The binder covered a mostly helical surface of the co-chaperone DjlA N-terminal domain-containing protein from Pseudochryseolinea flava. That surface ran from a greasy N-terminal helix, past a tyrosine and a short loop, to a helix rich in acidic side chains.

Target sequence: MSIVMDLMKIFKTDTEGIRRSHVKNLVTVAMADGEVDRDEWSLLVTIAKRLGVSEDEITTIRNNPDGVQFVPPKKYEDRVQQLQDLVSVMTIDSLINLRELELCKKISLRLDILPQMVDEILERNFSRT

Starting design, an 89-residue minibinder with two main helices: ESLEELEEFFDELLERFIEAFKDNLKEFKMVFGRYSRKLKGASPESFKEIFKKFVKEMKEMFKYFLKRMKARFNLLKAVKKAIKEARKQ

Modelled complex:
């Protein structure tokens, strides 16, 4: 009984947690190889500002990522948008880093999206010119 | 806590289960479409390799799908059992 009641509480929407979780995932992808590409960082900041996450908060997350809980959006379309943002950061210079690709696929599973959808998004992004 | 709250929670979980099923079917459809295009454009020499990769990807996608649906179904069962127990009181 109490386990079910605990699950009921977990299903509440946490809008701020969703935003912070997405910014953490963006930082994780951008820092996958230890170096922060200037173009990746600029895109990440642009996305985060659209979400209402300040540059100071982005820096805090970068400095302590383990303090940010993973919180996926409820709606599928919002989860797909997060994945598209991650892939956009990964592919900003039109190159695919294998470590970043593996991270995007791991994050997709946590977002309840098949990892093969990362490949779909990549094909669409590279075929658009 | 209350029987009404449990019943409403079950209905929400069932709705989410149906939506997740539909979302995964859309993903299956997109991936199948991609491989269909690759197979149609394939040379006779590359056709077998592309088909092997399609079968491998299909098996992986189905594995993830089943795992997710089973987890959601088990949660539905647990809530249904809790409702049954609450009705006995």
């Amino acid at each position: 009984m109490s386990i079910v009641m605990d699950l009921m509480k977990i299903f509440k929407t946490d809008t701020e947690g969703i935003r912070r979780s997405h910014v953490k995932n963006l930082v994780t992808v951008a820092m996958a190889d230890g170096e922060v590409d200037r173009d990746e960082w600029s895109l990440l900041v642009t996305i985060a500002k659209r979400l209402g996450v300040s540059e100071d908060e982005i820096t805090t997350i970068r400095n302590n990522p383990d303090g940010v809980q993973f919180v996926p959006p409820k709606k599928y379309e919002d989860r797909v948008q997060q994945l598209q943002d991650l892939v956009s950061v990964m592919t900003i210079d039109s190159l695919i880093n294998l470590r970043e690709l593996e991270l995007c696929k791991k994050i997709s599973l946590r977002l309840d999206i098949l990892p093969q959808m990362v490949d779909e998004i990549l094909e669409r992004n590279f075929s658009r010119t | 806590e209350s029987l009404e709250e449990l019943e409403e929670f079950f209905d929400e979980l069932l709705e989410r289960f149906i939506e997740a099923f539909k979302d995964n079917l859309k993903e299956f459809k997109m991936v199948f479409g991609r491989y269909s295009r690759k197979l149609k454009g394939a040379s006779p020499e590359s056709f077998k390799e592309i088909f092997k990769k399609f079968v491998k990807e299909m098996k992986e996608m189905f594995k993830y799908f089943l795992k997710r649906m089973k987890a959601r179904f088990n949660l539905l069962k647990a809530v249904k059992k809790a409702i049954k127990e609450a009705r006995k009181q």

Every structure and outcome here was predicted by computer, and binding was never measured. Each step mutated the parent, meaning the best binder so far, which changed only when a variant outperformed it.

## Step 1: A78I

The predicted binding call for A78I was a gain. On the binder's second helix, isoleucine only grazed the target's Val4, as alanine had, while binder Lys38 lost its salt bridge to target Glu123. These contacts did not explain the gain. The variant became the parent.

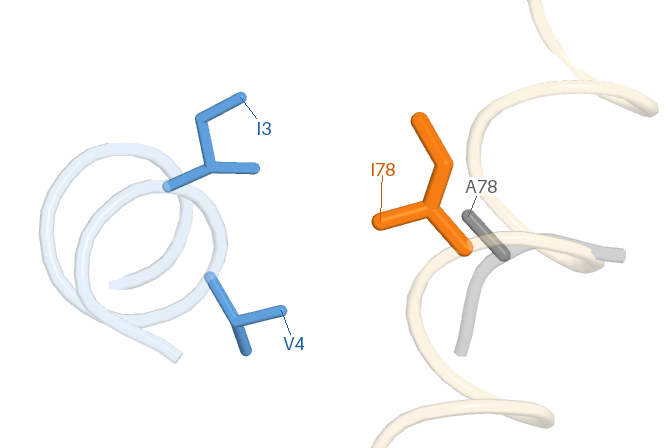
A78I beside target Ile3 and Val4, with the old side chain gray, the new one orange and target residues blue. Here and below, any dashes link polar atoms that lie close in one sampled model; the description keeps to bonds found in a majority of the models.

## Step 2: L13W/E27I/R68M

The L13W/E27I/R68M variant was predicted to perform worse than the parent. On the first helix, Glu27 had hydrogen-bonded to the target's Tyr76 and Leu114 backbone, which isoleucine's side chain cannot do. Met68 gave up arginine's salt bridge to target Asp112, and Trp13 made less contact with target Phe11 than leucine had. Any of these could have contributed.

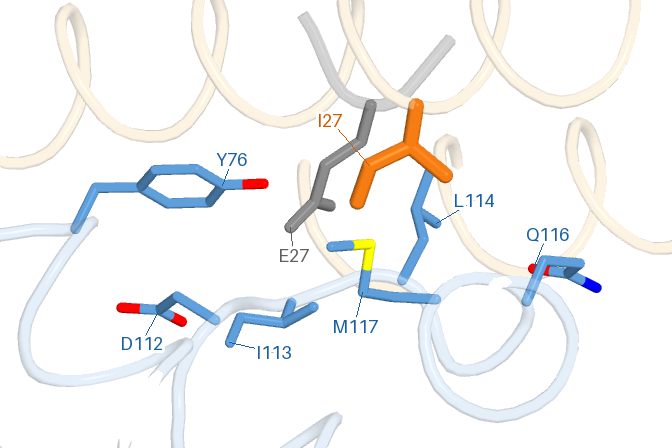
E27I with target Tyr76, Asp112, Ile113, Leu114, Gln116 and Met117.

## Step 3: E5V/R34Y/M61Y

Given E5V/R34Y/M61Y, binding was expected to fall far short of the parent's. The variant could not be placed reliably on the target. In the parent, Arg34 had paired with the target's Glu120 and Glu123, Met61 had rested against its Leu114 and Gln116, and Glu5 had skimmed its Met8. Lost charge pairing and a rigid ring replacing flexible methionine were both plausible causes.

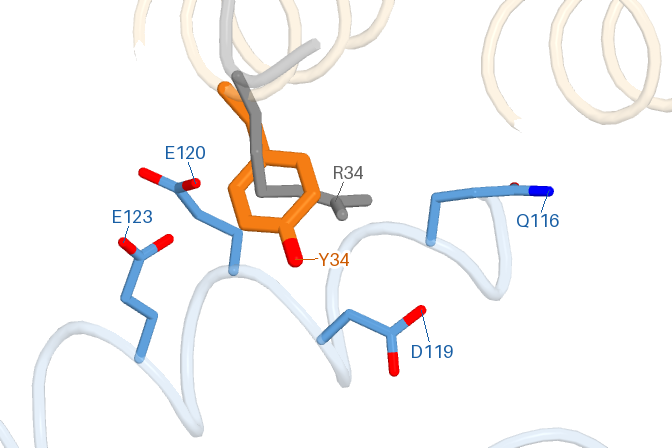
R34Y, laid out with target Gln116, Asp119, Glu120 and Glu123.

## Step 4: F9M/R16Y/I78Y

Following F9M/R16Y/I78Y, the modelled complex was about as stable as before. Phe9 had nestled against the target's Val4, Leu7, Met8 and Phe11, whereas neither Met9 nor Tyr78 held a lasting contact. Tyr16 traded arginine's contacts with target Phe11 and Lys74 for Ile10 and a hydrogen bond to Asp112, and binder Phe17 reached target Leu7. Gains may have offset losses, and the parent was kept.

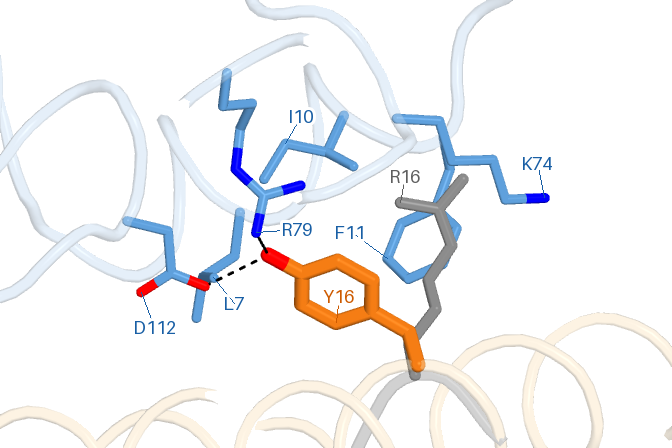
R16Y among target Leu7, Ile10, Phe11, Lys74, Arg79 and Asp112.

## Step 5: A20S/N24H/Y64L

With A20S/N24H/Y64L, predicted binding improved. On the first helix, Ala20 had made no lasting contact and Asn24 had only brushed the target's Leu114. Now Ser20 and His24 both hydrogen-bonded to the target's Asp112, and His24 also lay against Leu114. On the second helix, Leu64 kept tyrosine's contacts with target Leu109, Leu114 and Pro115, while Arg68 gained a hydrogen bond to that Leu109's backbone.

Supplying donors to the Asp112 carboxylate was a likely benefit, though no mutation was tested alone. All three were carried forward.

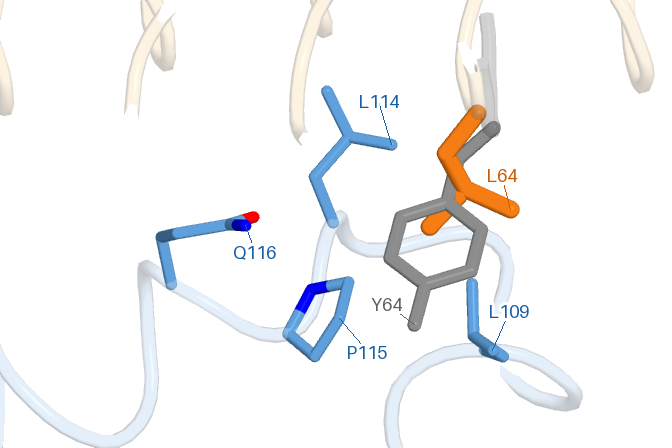
Y64L against target Leu109, Leu114, Pro115 and Gln116.

## Step 6: E5Y/D23L

The computed binding call for E5Y/D23L was a large loss. Tyr5, like glutamate, only skimmed the target's Met8. Leu23, on the first helix, still touched target Tyr76 but lacked aspartate's salt bridge to Arg79, and binder Arg16 moved near the like-charged target Lys74. This step alone could not apportion the damage.

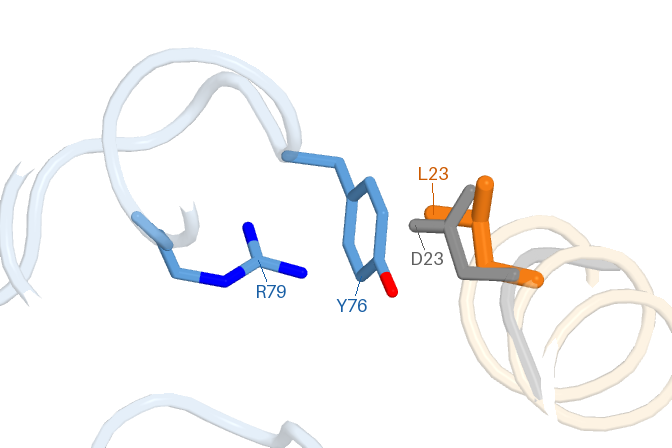
D23L beside target Tyr76 and Arg79.

## Step 7: E60L/A86I

The E60L/A86I variant performed on par with the parent in the prediction. Position 60 stayed at the fringe of the target's Gln116, and Ile86 reached target Met1, where alanine had no stable partner. This extra hydrophobic contact at the edge apparently added little, and neither mutation was kept.

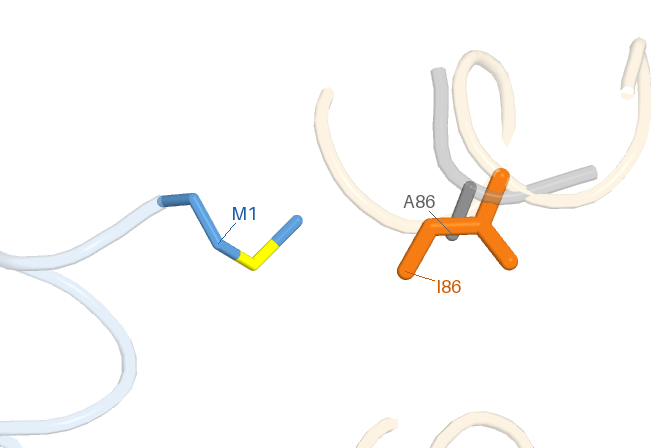
A86I next to target Met1.

## Step 8: M30E/R72V/A82G

Given M30E/R72V/A82G, the variant was expected to bind far less well, and no dependable complex emerged. Met30 had leaned on the target's Met117, Arg72 had paired with its Asp112, and Ala82 had grazed its Met1 and Val4. The mutations put an acid at a greasy contact, removed a complementary charge and introduced helix-weakening glycine, any of which might have hurt.

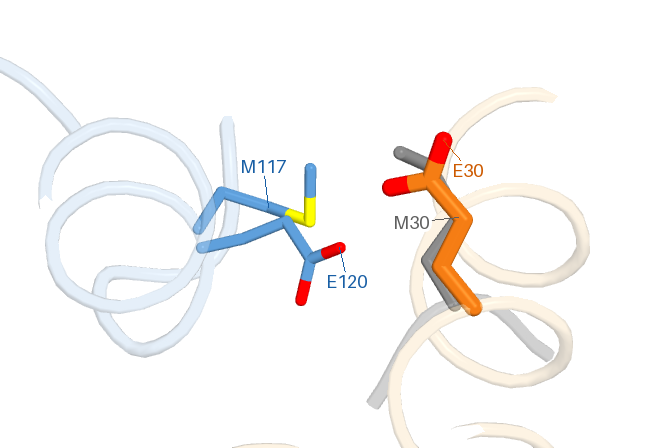
M30E, overlaid on the parent's pose, with target Met117 and Glu120.

## Step 9: L6R/E27F/E60Q

Following L6R/E27F/E60Q, the modelled complex was much less stable. Phe27 touched the target's Leu114, Gln116, Met117 and Glu120 but abandoned glutamate's hydrogen bonds, and binder His24 lost its bond to target Asp112. Arg6 kept leucine's contact with target Met1 and added Val4, while Gln60 remained marginal. As in step 2, nonpolar contact at position 27 seemed a poor substitute for hydrogen bonding.

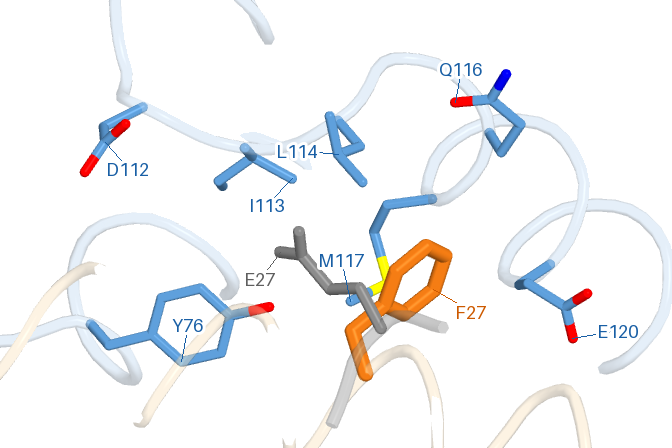
E27F among target Tyr76, Asp112, Ile113, Leu114, Gln116, Met117 and Glu120.

## Step 10: D23N

With D23N, predicted binding was essentially unchanged. Asparagine, close to aspartate in size and shape but neutral, kept the contact with target Tyr76 and gave up the salt bridge to Arg79. The charge pair therefore appeared dispensable. The parent retained Asp23.

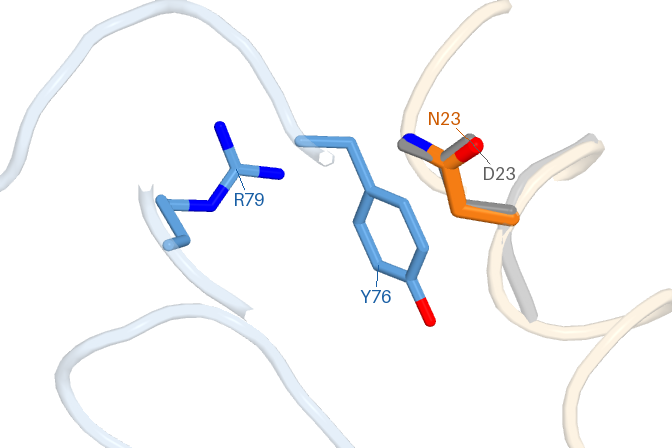
D23N with target Tyr76 and Arg79.

## Step 11: E12K/D23W

The predicted binding call for E12K/D23W was a large loss, with the binder's position left uncertain. Glu12 had lain at the edge of the target's Phe11 and Lys74, so lysine there may have been repelled. Tryptophan may also have been too bulky for Asp23's place beside target Tyr76.

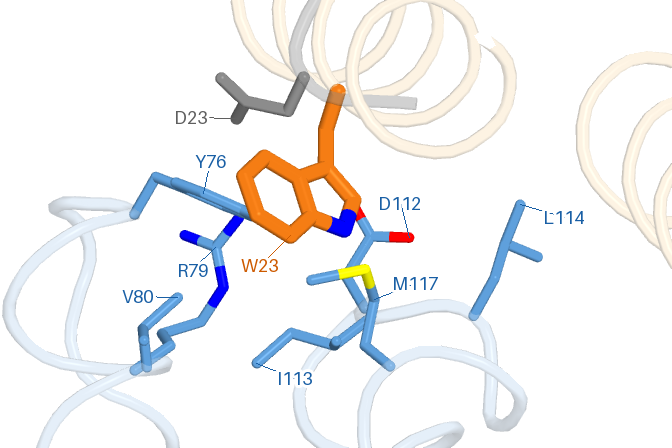
D23W, superimposed on the parent's pose, near target Tyr76, Arg79 and the Asp112 to Leu114 loop.

## Step 12: D23L/E57Q/L64M

The D23L/E57Q/L64M variant was computed to perform far worse than the parent and had no trustworthy docked structure. Gln57 removed an acid near the target's Asp119, normally a helpful change, and Met64 replaced the leucine that met target Leu109, Leu114 and Pro115. Sharing D23L with step 6 cast suspicion on that mutation without isolating it.

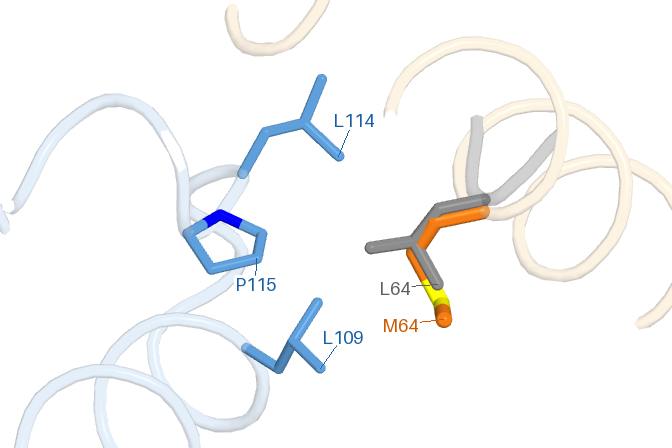
L64M, placed in the parent's pose, with target Leu109, Leu114 and Pro115.

## Step 13: E57L/E60T/F65H

Given E57L/E60T/F65H, binding was expected to fall short of the parent's. On the second helix, Leu57 replaced an unfavorable approach to the target's Asp119 with contact to its Gln116. Positions 60 and 65 still only grazed target Gln116 and Leu114, respectively, while binder His24 lost its packing against target Asp112. The contacts offered no clear explanation.

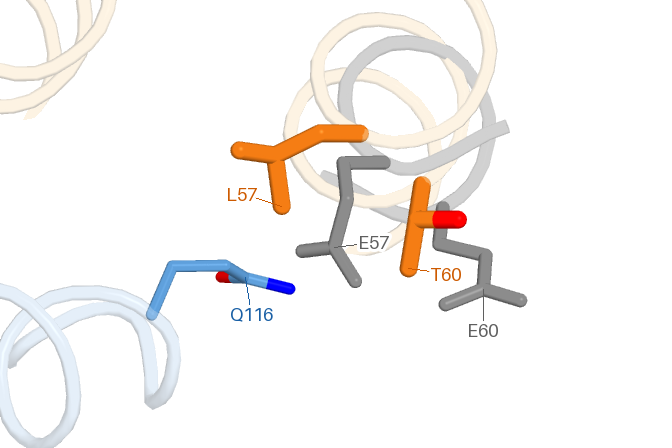
E57L and E60T beside target Gln116.

## Step 14: D23L

Following D23L alone, the modelled complex was less stable. Leucine kept the contact with target Tyr76 but not the salt bridge to Arg79, and binder Arg16 again approached target Lys74. Because asparagine had shed the same salt bridge harmlessly, the position probably needed a small polar side chain more than a charge. The larger losses in steps 6 and 12 suggested that the accompanying mutations had also mattered.

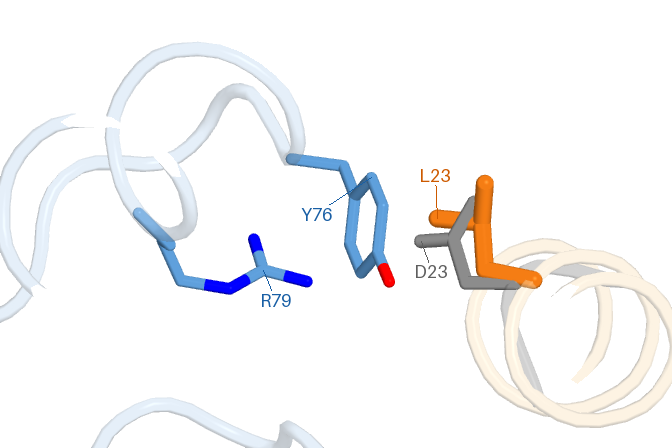
D23L near target Tyr76 and Arg79.

## Step 15: E1P/R72K

With E1P/R72K, predicted binding improved. At the binder's N-terminus, Glu1 had no persistent partner in the parent, whereas Pro1 settled against the target's Met1, Met5 and Met8. Lys72 preserved arginine's salt bridge to target Asp112, and binder Phe9 lost touch with target Val4. A rigid, nonpolar ring among methionines was the likelier benefit, although it was not tested separately. Both mutations entered the parent.

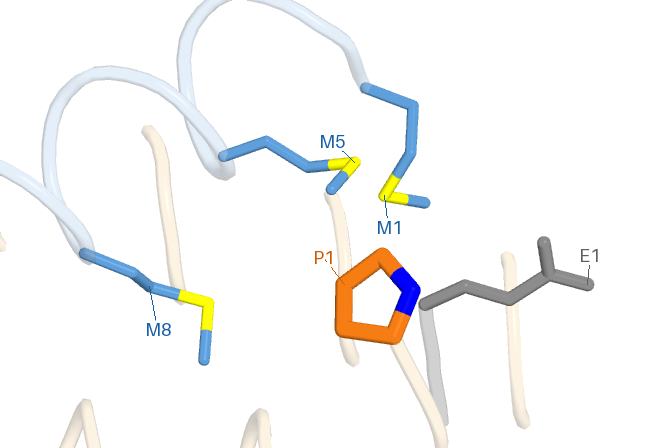
E1P against target Met1, Met5 and Met8.

## Step 16: E5S/F9Q/R68Q

The computed binding call for E5S/F9Q/R68Q was a large loss, and no binding mode was convincing. Glu5 had been peripheral, but Phe9 had covered the target's Leu7, Met8 and Phe11, and Arg68 had bonded to its Asp112 and Leu109 backbone. Glutamine offered neither a greasy face nor a positive charge, so either replacement could have been costly.

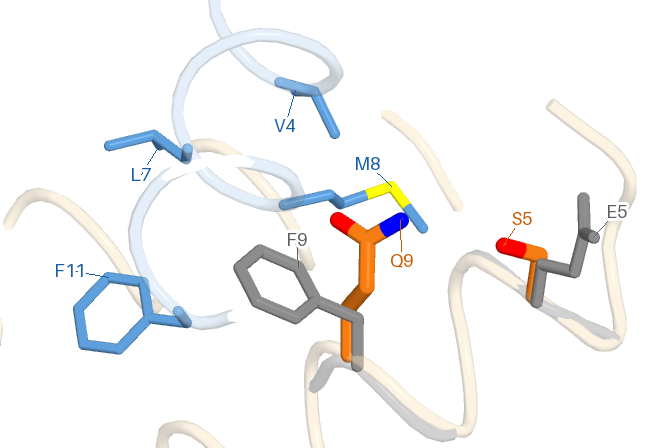
F9Q and E5S, overlaid on the parent's pose, with target Val4, Leu7, Met8 and Phe11.

## Step 17: R34I/L75M

The R34I/L75M variant was predicted to perform far worse than the parent. Ile34 still touched the target's Glu120 but could not form arginine's salt bridge. Binder Lys38 also lost its pairing with target Glu123, and His24 let go of target Asp112. Met75 kept leucine's contact with target Leu7 and added Phe11. Together with step 3, this suggested that the acidic helix favored a positive charge at position 34.

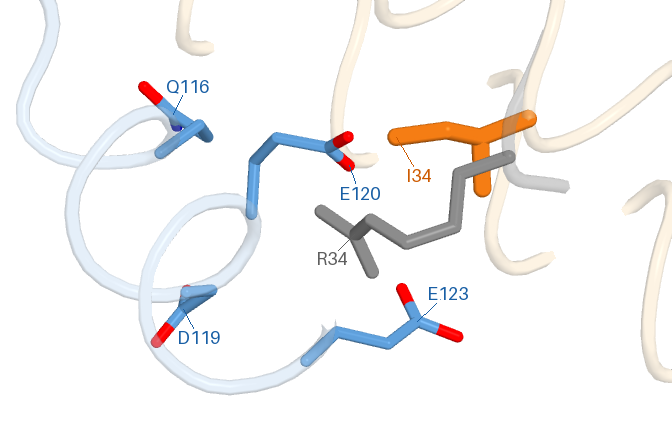
R34I facing target Gln116, Asp119, Glu120 and Glu123.

## Step 18: F9D/E27Y/K38Q

Given F9D/E27Y/K38Q, the variant was expected to fall far below the parent in binding, and its placement was unresolved. Asp9 put a charge where phenylalanine had met the target's greasy helix. Tyr27 replaced the glutamate bonded to target Tyr76 and Leu114, and Gln38 removed the charge paired with target Glu123. Their separate effects remained unknown.

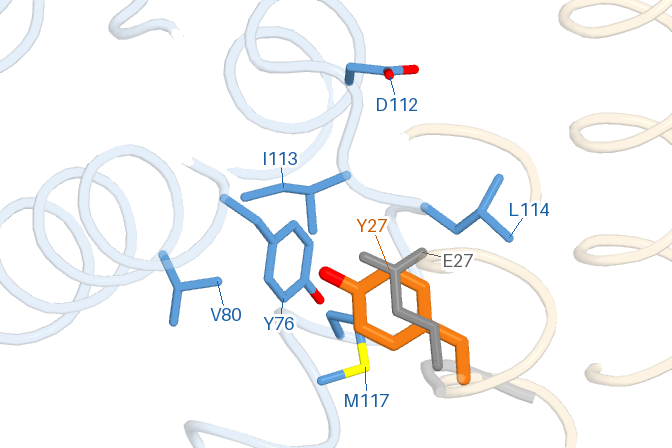
E27Y, set in the parent's pose, near target Tyr76, Ile113, Leu114 and Met117.

## What the target wants from a binder

The best design came from step 15 and carried E1P/A20S/N24H/Y64L/R72K/A78I. It was predicted to bind far better than the start, with a confidently modelled interface.

Final design: PSLEELEEFFDELLERFIESFKDHLKEFKMVFGRYSRKLKGASPESFKEIFKKFVKEMKEMFKLFLKRMKAKFNLLKIVKKAIKEARKQ

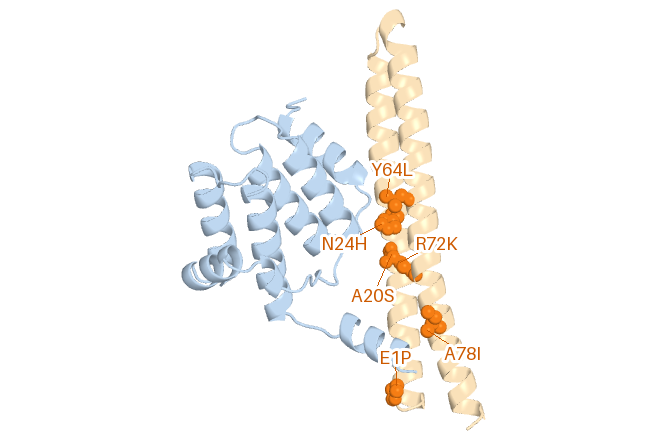
The final complex, with the target pale blue, the binder pale orange and side chains that differ from the start as orange spheres.

At the center, the predictions favored hydrogen-bond donors and positive charges around the target's Asp112, supplied by binder Ser20, His24, Arg68 and Lys72. They also favored binder Glu27, an acceptor for the target's Tyr76 and Leu114 backbone, and a small polar residue, aspartate or asparagine, at position 23. Binder Met30, Met61 and Leu64 provided nonpolar cover for target Met117, Leu114 and Pro115.

At the target's N-terminus, the favored partners were nonpolar: binder Pro1, Phe9, Leu13 and Leu75, although step 4 showed that Phe9's contacts could be lost amid other changes. At the acidic helix, binder Arg34 and Lys38 complemented target Glu120 and Glu123, with the stronger case for Arg34.

The predictions argued against leucine or tryptophan at binder position 23, hydrophobic or aromatic replacements for Glu27 and Arg34, polar residues at position 9, and removing the positive charge at 68 or 72. Only D23L among these was tested alone, so the other warnings are inferences from combined mutations.